# Sequence variation in a helical minibinder against a Hahella phosphatase

The starting design is an 82-residue minibinder that lays two helices against a phosphatase from Hahella.

Target sequence: MTDDVSLLLPNLRRPQPELFTCGLPAPDDFPHIRAAGVKTVVSLCQPHETPLLNAFPVDDQGLQLFNIPVAGPQDLTEANARALADILNESENCPVLVHCMSSNRVGALLALKAFFVDGASVEEALDAGCAGGLTGLEPEVRRLLTAAAPQTC

Starting binder sequence: SRLQKLENDESYLIMSIEDIREYMESNAEMRQAIVDSGDTSAAAEAQKAKLLRFLGAARAFREQTKKDLVETQRQVVEERNN

Predicted starting complex, target first:
């Protein structure tokens, strides 16, 4: 199939039909991302994390680009989750690829989206996060969502 | 406050070091999968070279990030003592 070697991205996942998640793409991956049918790329990286991307303007690739910087747990907020949801819920943006360095922060923010926007339970939200790449931030996300959850008893 | 900004920077750097390690692991795994496939085509060789190059760049970035963490931690201690 056309996406074996030409779309070789770190930690690439497809948790939903219109959603790809991964770690940091190389600059020469972006034409392949476009060719695979992706219309929109959302980066959660801080500007200094993507020095190779900063050297090559990505909007010359025909992709729509958004940045929702997540520096750490303090940026795992309902507001950022809703910003991501607004992008994902617009059908004209789809398919969407969301990336950070390793996909860990992508998974974290997708968990928050599942909880705050989609109405998922804490455990369902964490499952959605893991499907999107949540790894080392899982304990922090669990604490955040548990604290935000309505009283269960 | 300056202390809160430094502490946020510290948290970010700790997370970043681990995220870079996960990125490096993924690049190494992808390169090894091509090696294990036995594919010696020009496209496969180019992909292996790309993955090795970005693994090296990520290693350098992680080492610089560790240095930044040490300096940030020093500044946190200094700021708490002021």
């Amino acid at each position: 199939m056309t996406d074996d070697v030409s779309l070789l991205l770190p930690n690439l996942r497809r948790p939903q039909p219109e959603l790809f998640t991964c770690g940091l793409p190389a600059p020469d991956d972006f034409p392949h991302i476009r060719a695979a049918g992706v219309k929109t790329v959302v980066s959660l990286c801080q500007p200094h994390e993507t020095p190779l991307l900063n050297a090559f303007p990505v909007d010359d690739q025909g992709l729509q680009l958004f940045n929702i910087p997540v520096a750490g747990p303090q940026d795992l907020t309902e507001a950022n989750a809703r910003a991501l949801a607004d992008i994902l819920n617009e059908s004209e943006n789809c398919p969407v690829l969301v990336h950070c360095m390793s996909s860990n922060r992508v998974g974290a923010l997708l968990a928050l989206k599942a909880f705050f926007v989609d109405g998922a339970s804490v455990e369902e939200a964490l499952d959605a996060g893991c499907a999107g790449g949540l790894t080392g931030l899982e304990p922090e996300v669990r604490r955040l969502l548990t604290a935000a959850a309505p009283q269960t008893c | 406050s300056r202390l809160q900004k430094l502490e946020n920077d510290e948290s970010y750097l700790i997370m970043s070091i681990e995220d870079i390690r996960e990125y490096m692991e993924s690049n190494a795994e992808m390169r090894q999968a091509i090696v294990d496939s036995g594919d010696t085509s020009a496209a496969a060789e180019a992909q292996k070279a790309k993955l090795l190059r970005f693994l090296g760049a990520a290693r350098a970035f992680r080492e610089q990030t560790k240095k930044d963490l040490v300096e940030t931690q020093r500044q946190v201690v200094e700021e708490r003592n002021n």

Every structure and every effect on binding described here is computed rather than measured.

Helix 1 provides most of the interface. At its centre, binder D19 forms a salt bridge with target R105, flanked by the nonpolar contacts of binder M15, I20 and Y23. Toward one end, binder Y12 meets target H48; toward the other, binder M30 rests on the target loop from L8 to P10. Helix 2 contributes K50, F54 and F61.

Each round mutates the parent, meaning the best design so far, and is compared with it.

## Round 1: D19G+N27H

With D19G+N27H, both in helix 1, predicted binding is far weaker. In the parent, D19 lies against target M101 and N104, hydrogen-bonds to N104 and pairs with R105. Glycine only grazes target M101 and S102, while H27 sits more closely against target P10 than the asparagine does. Losing the carboxylate is the likely cause, although the two mutations are not separated here. Neither is kept.

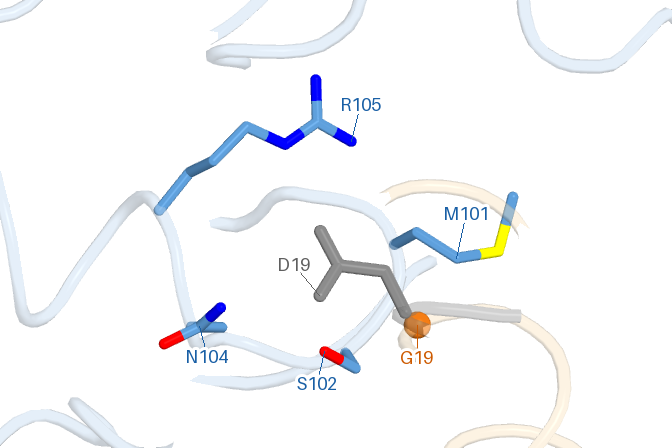
D19G beside target M101, S102, N104 and R105, with the old side chain in gray, the new in orange and target residues in blue. The close-ups each come from a single predicted structure, whose polar contacts are dashed; the text follows the consensus of the predictions, so the two can differ.

## Round 2: D19Q

D19Q underperforms the parent in silico by a wide margin. Glutamine still touches target M101 and hydrogen-bonds to R105, but the salt bridge and the bond to N104 disappear, as does the bond from binder E22 to target T135. A longer, neutral amide apparently cannot reproduce the fit of aspartate.

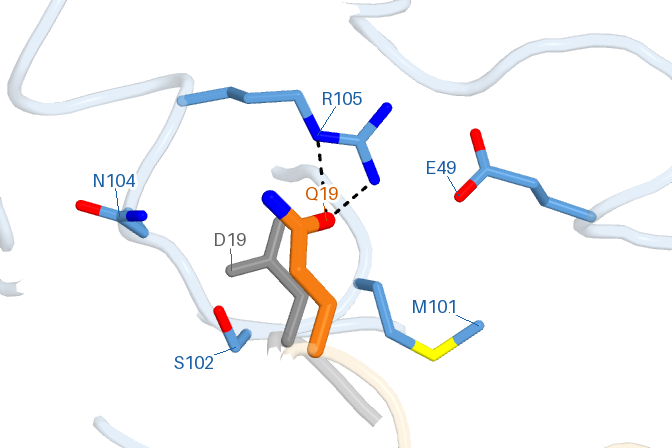
D19Q among target E49, M101, S102, N104 and R105.

## Round 3: M15L

M15L, in helix 1, leaves predicted binding essentially unchanged, and the parent stands. Methionine contacts target G72, R105 and L137, whereas leucine keeps R105 and L137 and gives up G72. This suggests that another medium-sized hydrophobic side chain can cover the part of the patch that matters.

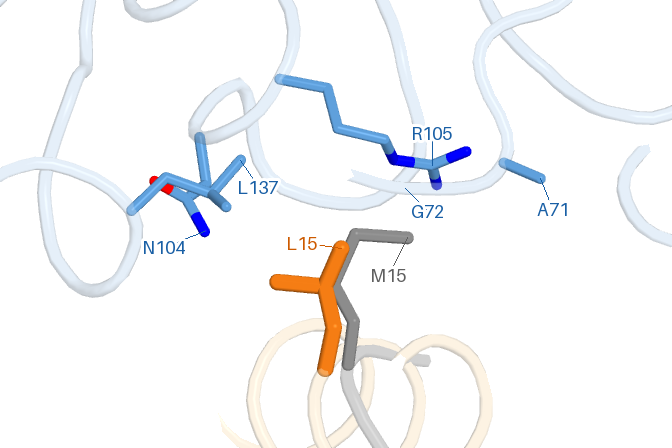
M15L with target G72, R105 and L137 nearby.

## Round 4: S11A

S11A brings a predicted gain and is carried forward. The serine, in helix 1, has no stable partner on the target, while alanine lightly touches target P73. Elsewhere, binder Q47 comes into contact with target L8. Alanine favors helix formation and offers a methyl group to the nonpolar proline ring, and either property may contribute.

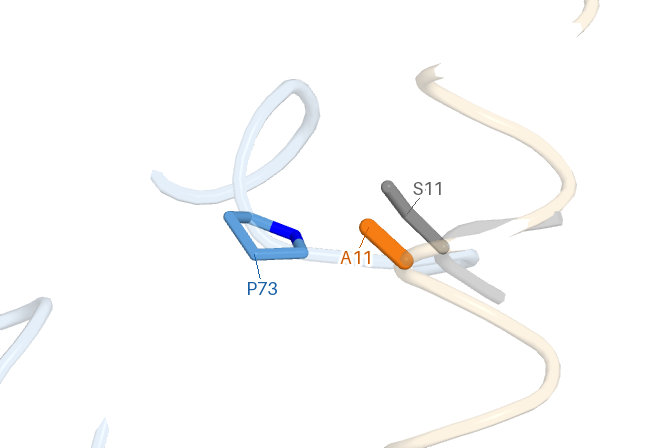
S11A opposite target P73.

## Round 5: M15G

The M15G variant is expected to be a weaker binder and is set aside. Glycine loses the contacts with target G72, R105 and L137. Binder N8 also parts from target Q74, and binder Y12 from target Q46. Removing the side chain probably uncovers the patch, and the flexibility of glycine may loosen this stretch of helix.

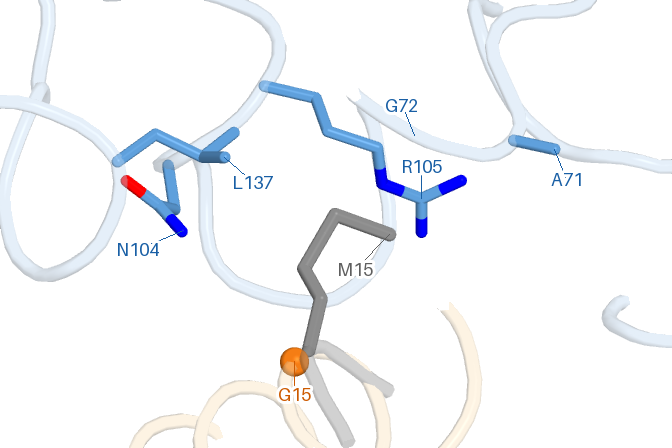
M15G beside target A71, G72, R105 and L137.

## Round 6: M15W+E22Y

A large predicted loss follows M15W+E22Y. Tryptophan keeps the methionine's partners and extends to target P73 and L76. Tyrosine rests against target S102 and T135 without the glutamate's hydrogen bonds to them, and binder D19 shifts its packing from target N104 to S102. Lost polar bonds or crowding on either side of D19 could be responsible, so neither mutation can be blamed alone.

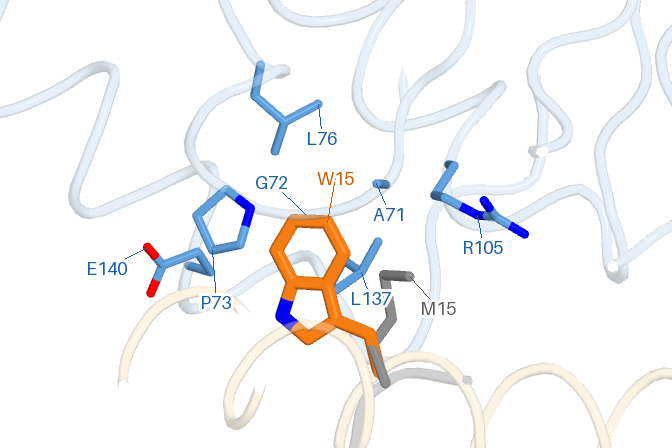
M15W with target G72, P73, L76, R105 and L137.

## Round 7: N27W

Predicted binding is weaker with N27W. The asparagine only skims target P10, whereas tryptophan lies against it, and binder M30 loses its own contact with that proline. Binder Y23 gains a hydrogen bond to the backbone of target L24. One reading is that the bulky indole displaces existing packing that is worth more than what it adds.

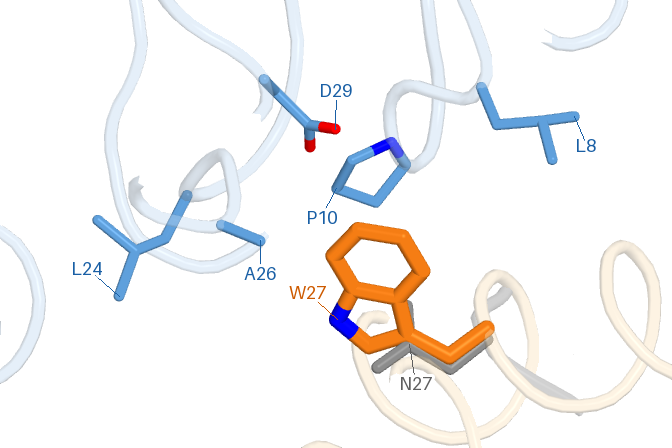
N27W near target L8, P10, L24, A26 and D29.

## Round 8: D19L+F54Y

D19L+F54Y, with one mutation in each helix, greatly underperforms in silico. In the parent, D19 engages target M101, N104 and R105, and F54 touches target A26. The variant cannot be placed reliably on the target, so its contacts cannot be read. The earlier results at position 19 cast suspicion on the leucine, but this pair does not isolate it.

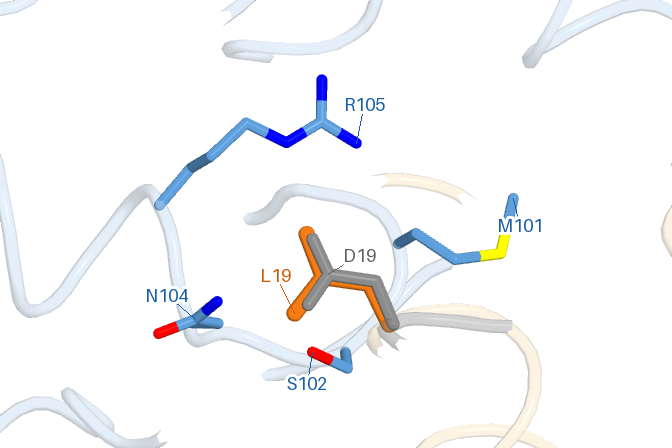
D19L, with the variant superimposed on the parent's pose, beside target M101, S102, N104 and R105.

## Round 9: D19L

On its own, D19L produces a large predicted loss. Again no dependable binding geometry emerges, so the leucine suffices for that result and the effect of F54Y remains unknown. Leucine branches much as aspartate does, but it has no charge and its side chain cannot hydrogen-bond, which probably makes it a poor partner for target N104 and R105.

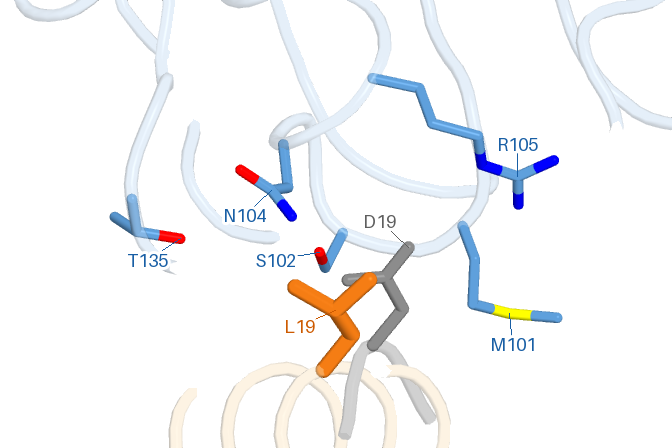
D19L with target M101, S102, N104, R105 and T135.

## Round 10: K50M

K50M, in helix 2, is expected to give a far weaker binder. The parent's lysine touches target A26 and forms salt bridges with target D28 and D29. Methionine merely brushes A26 and D28, and binder Y12 loses contact with target Q46. Because methionine is similarly long and flexible, the missing positive charge is the likeliest explanation.

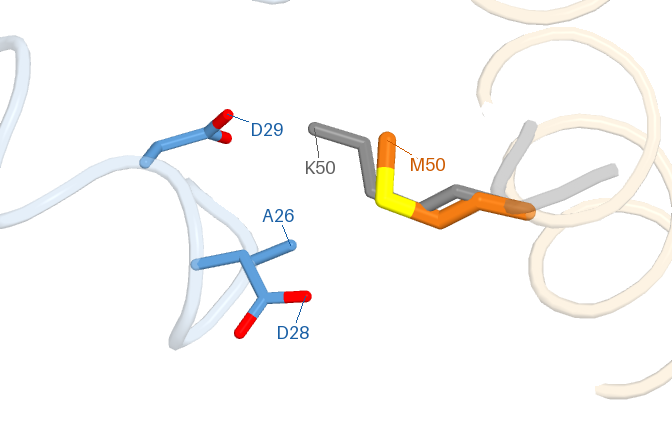
K50M facing target A26, D28 and D29.

## Round 11: S16L

S16L outperforms the parent in silico and is retained alongside S11A. Serine at this helix 1 position makes no lasting target contact, while leucine reaches target E49. Although glutamate ends in a charge, its methylene groups offer nonpolar surface. Leucine plausibly fills space against them, and its greater helix propensity may also help.

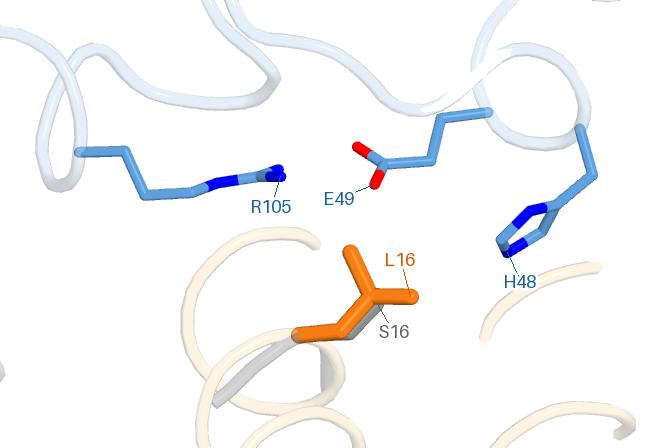
S16L beside target H48, E49 and R105.

## Round 12: D19L

Introduced into the parent carrying S11A+S16L, D19L makes predicted binding far weaker. The aspartate's contacts with target M101, N104 and R105 give way to a complex whose arrangement is uncertain. The added packing at binder position 16 evidently does not compensate for a hydrophobic residue at this polar site.

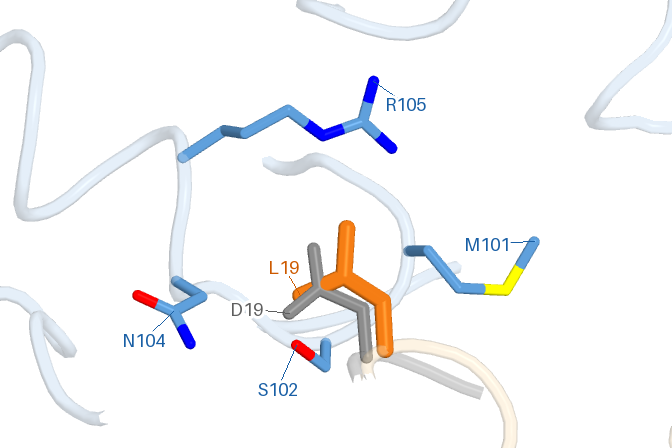
D19L shown with target M101, S102, N104 and R105.

## Round 13: E22D+I34L

E22D+I34L performs about as well as the parent in silico and is not adopted. The shorter D22 exchanges hydrogen bonds to target S102 and T135 for one to target N11, while L34 settles more closely onto target L8. Binder R53 gains a salt bridge to target D28 as binder K50 loses its own. Binder D19 also loses its salt bridge to target R105 and gains contact with S102. These changes may offset one another, and they suggest that the value of D19 extends beyond a single ion pair.

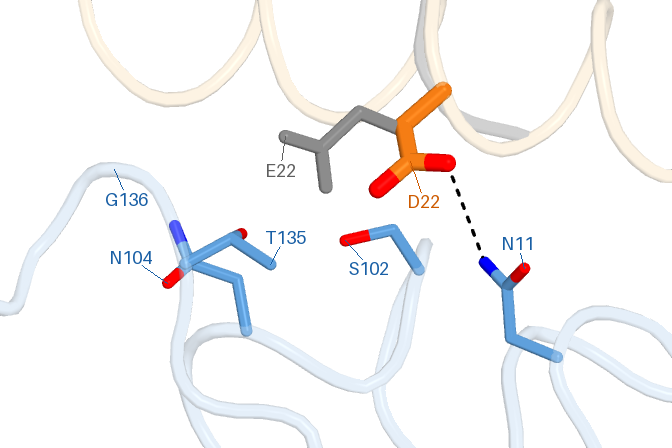
E22D among target N11, S102, N104, T135 and G136.

## Round 14: V77E

V77E has no appreciable effect on predicted binding, so the parent is unchanged. The position lies near the end of helix 2, where neither valine nor glutamate engages the target. A new charge this far from the interface would be expected to matter little.

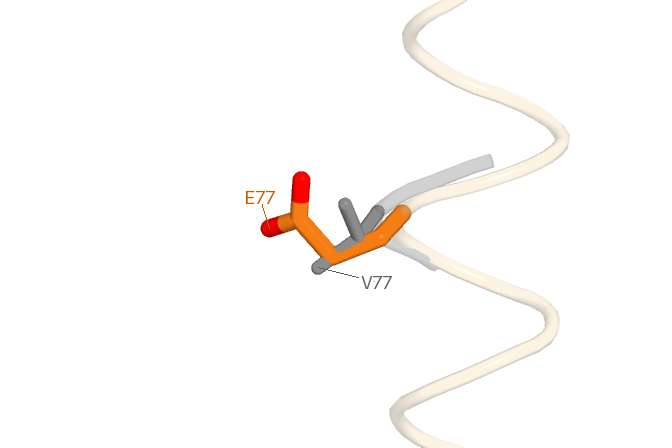
V77E, with no target residue close enough to be drawn.

## Round 15: Y12I+S26E

Y12I+S26E results in a predicted loss. Tyrosine spans target Q46, H48, A71 and G72 and hydrogen-bonds to H48 and E49, whereas isoleucine touches only A71 and Q74. Further along helix 1, glutamate contacts target P10, N11 and S102 but lacks the serine's bond to the N11 backbone. Both mutations remove hydrogen bonds, and either or both could account for the outcome.

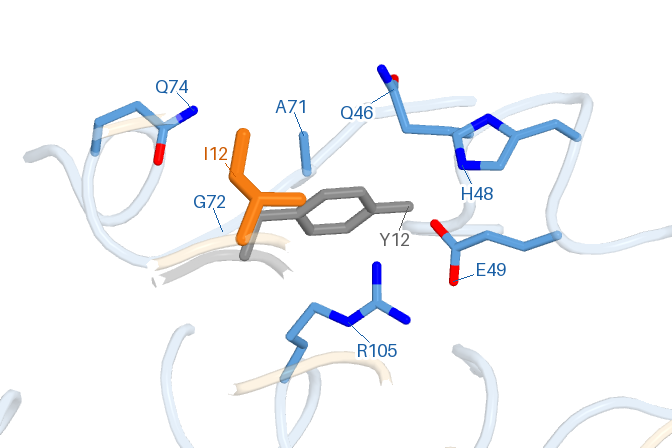
Y12I with target Q46, H48, E49, A71, G72 and Q74.

## Round 16: K67V

With K67V, predicted binding stays about level, and the mutation is not kept. Neither side chain at this helix 2 position holds a target contact. Binder K50 picks up contact with target A26, without evident benefit. The contrast with K50M suggests that a lysine's contribution depends on having acidic partners within reach.

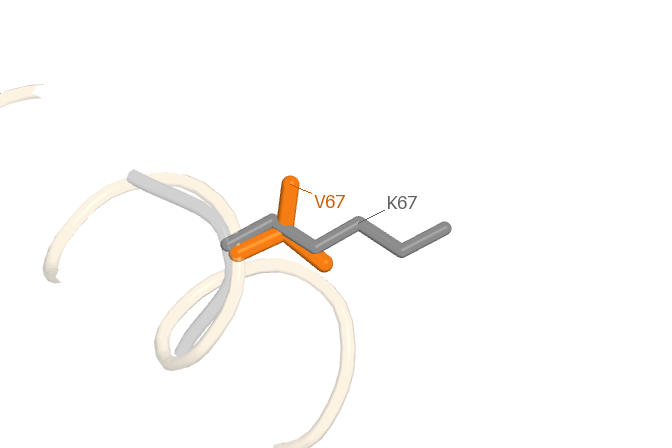
K67V, with no target residue near enough to appear.

## Round 17: R53F+F54L

Predicted binding is stronger with R53F+F54L, and both helix 2 mutations are kept. The parent's R53 has no persistent target partner, while its F54 lies against target A26 and L52. In the variant, F53 takes up the contact with L52, and the smaller L54 only grazes A26 and L52. The aromatic ring may meet the target leucine more favorably from position 53, but the gain belongs to the pair.

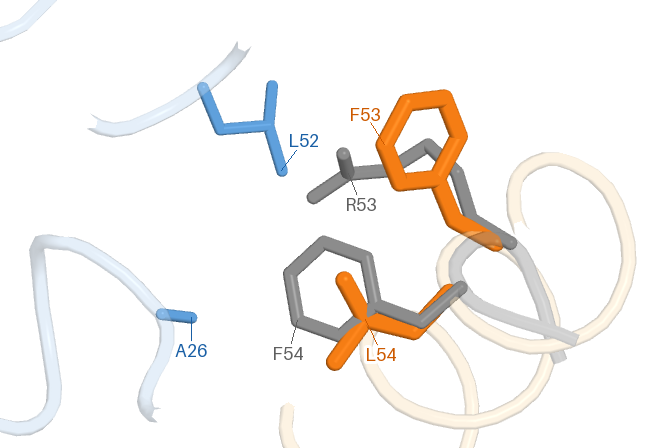
R53F and F54L beside target A26 and L52.

## The final design

The best design of the series carries S11A+S16L+R53F+F54L. It far outperforms the starting design in silico, and its interface is predicted with confidence.

Final binder sequence: SRLQKLENDEAYLIMLIEDIREYMESNAEMRQAIVDSGDTSAAAEAQKAKLLFLLGAARAFREQTKKDLVETQRQVVEERNN

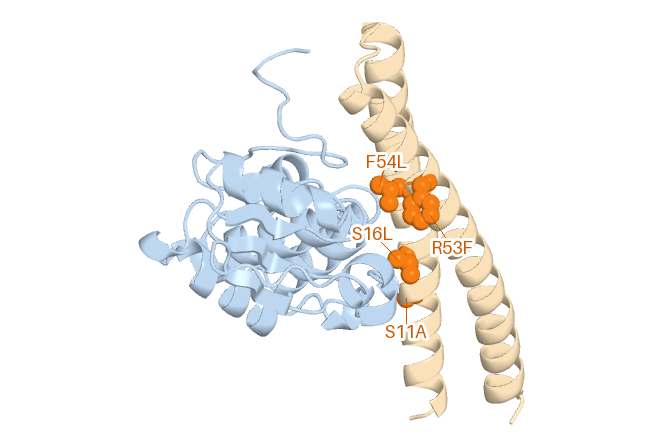
The whole final complex, with the target in pale blue, the binder in pale orange and the side chains that differ from the start as orange spheres.

## What the target wants from a binder

The predictions favor two charged anchors: an aspartate at binder position 19, facing target N104 and R105, and a lysine at position 50, facing target D28 and D29. Every variant that replaces either shows a large predicted loss.

Around these anchors, the predictions favor nonpolar side chains sized to their sites. On helix 1, these are alanine at 11 against target P73, methionine or leucine at 15 against target R105 and L137, and leucine at 16 against target E49. On helix 2, phenylalanine at 53 together with leucine at 54 suits the surface around target L52.

Binder Y12, E22 and S26 supply hydrogen bonds that appear worth preserving, although the evidence comes only from paired mutations, and aspartate at 22 is tolerated alongside I34L. Binder I20, Y23, M30 and F61 provide further packing but are not varied. Positions 67 and 77, away from the target, accept the substitutions tried.

The changes to avoid, according to the predictions, are neutral residues at either anchor, glycine at 15, tryptophan at 27, and the combinations M15W+E22Y and Y12I+S26E. Added hydrophobic contact appears most useful where it fills free space and leaves the existing interactions in place.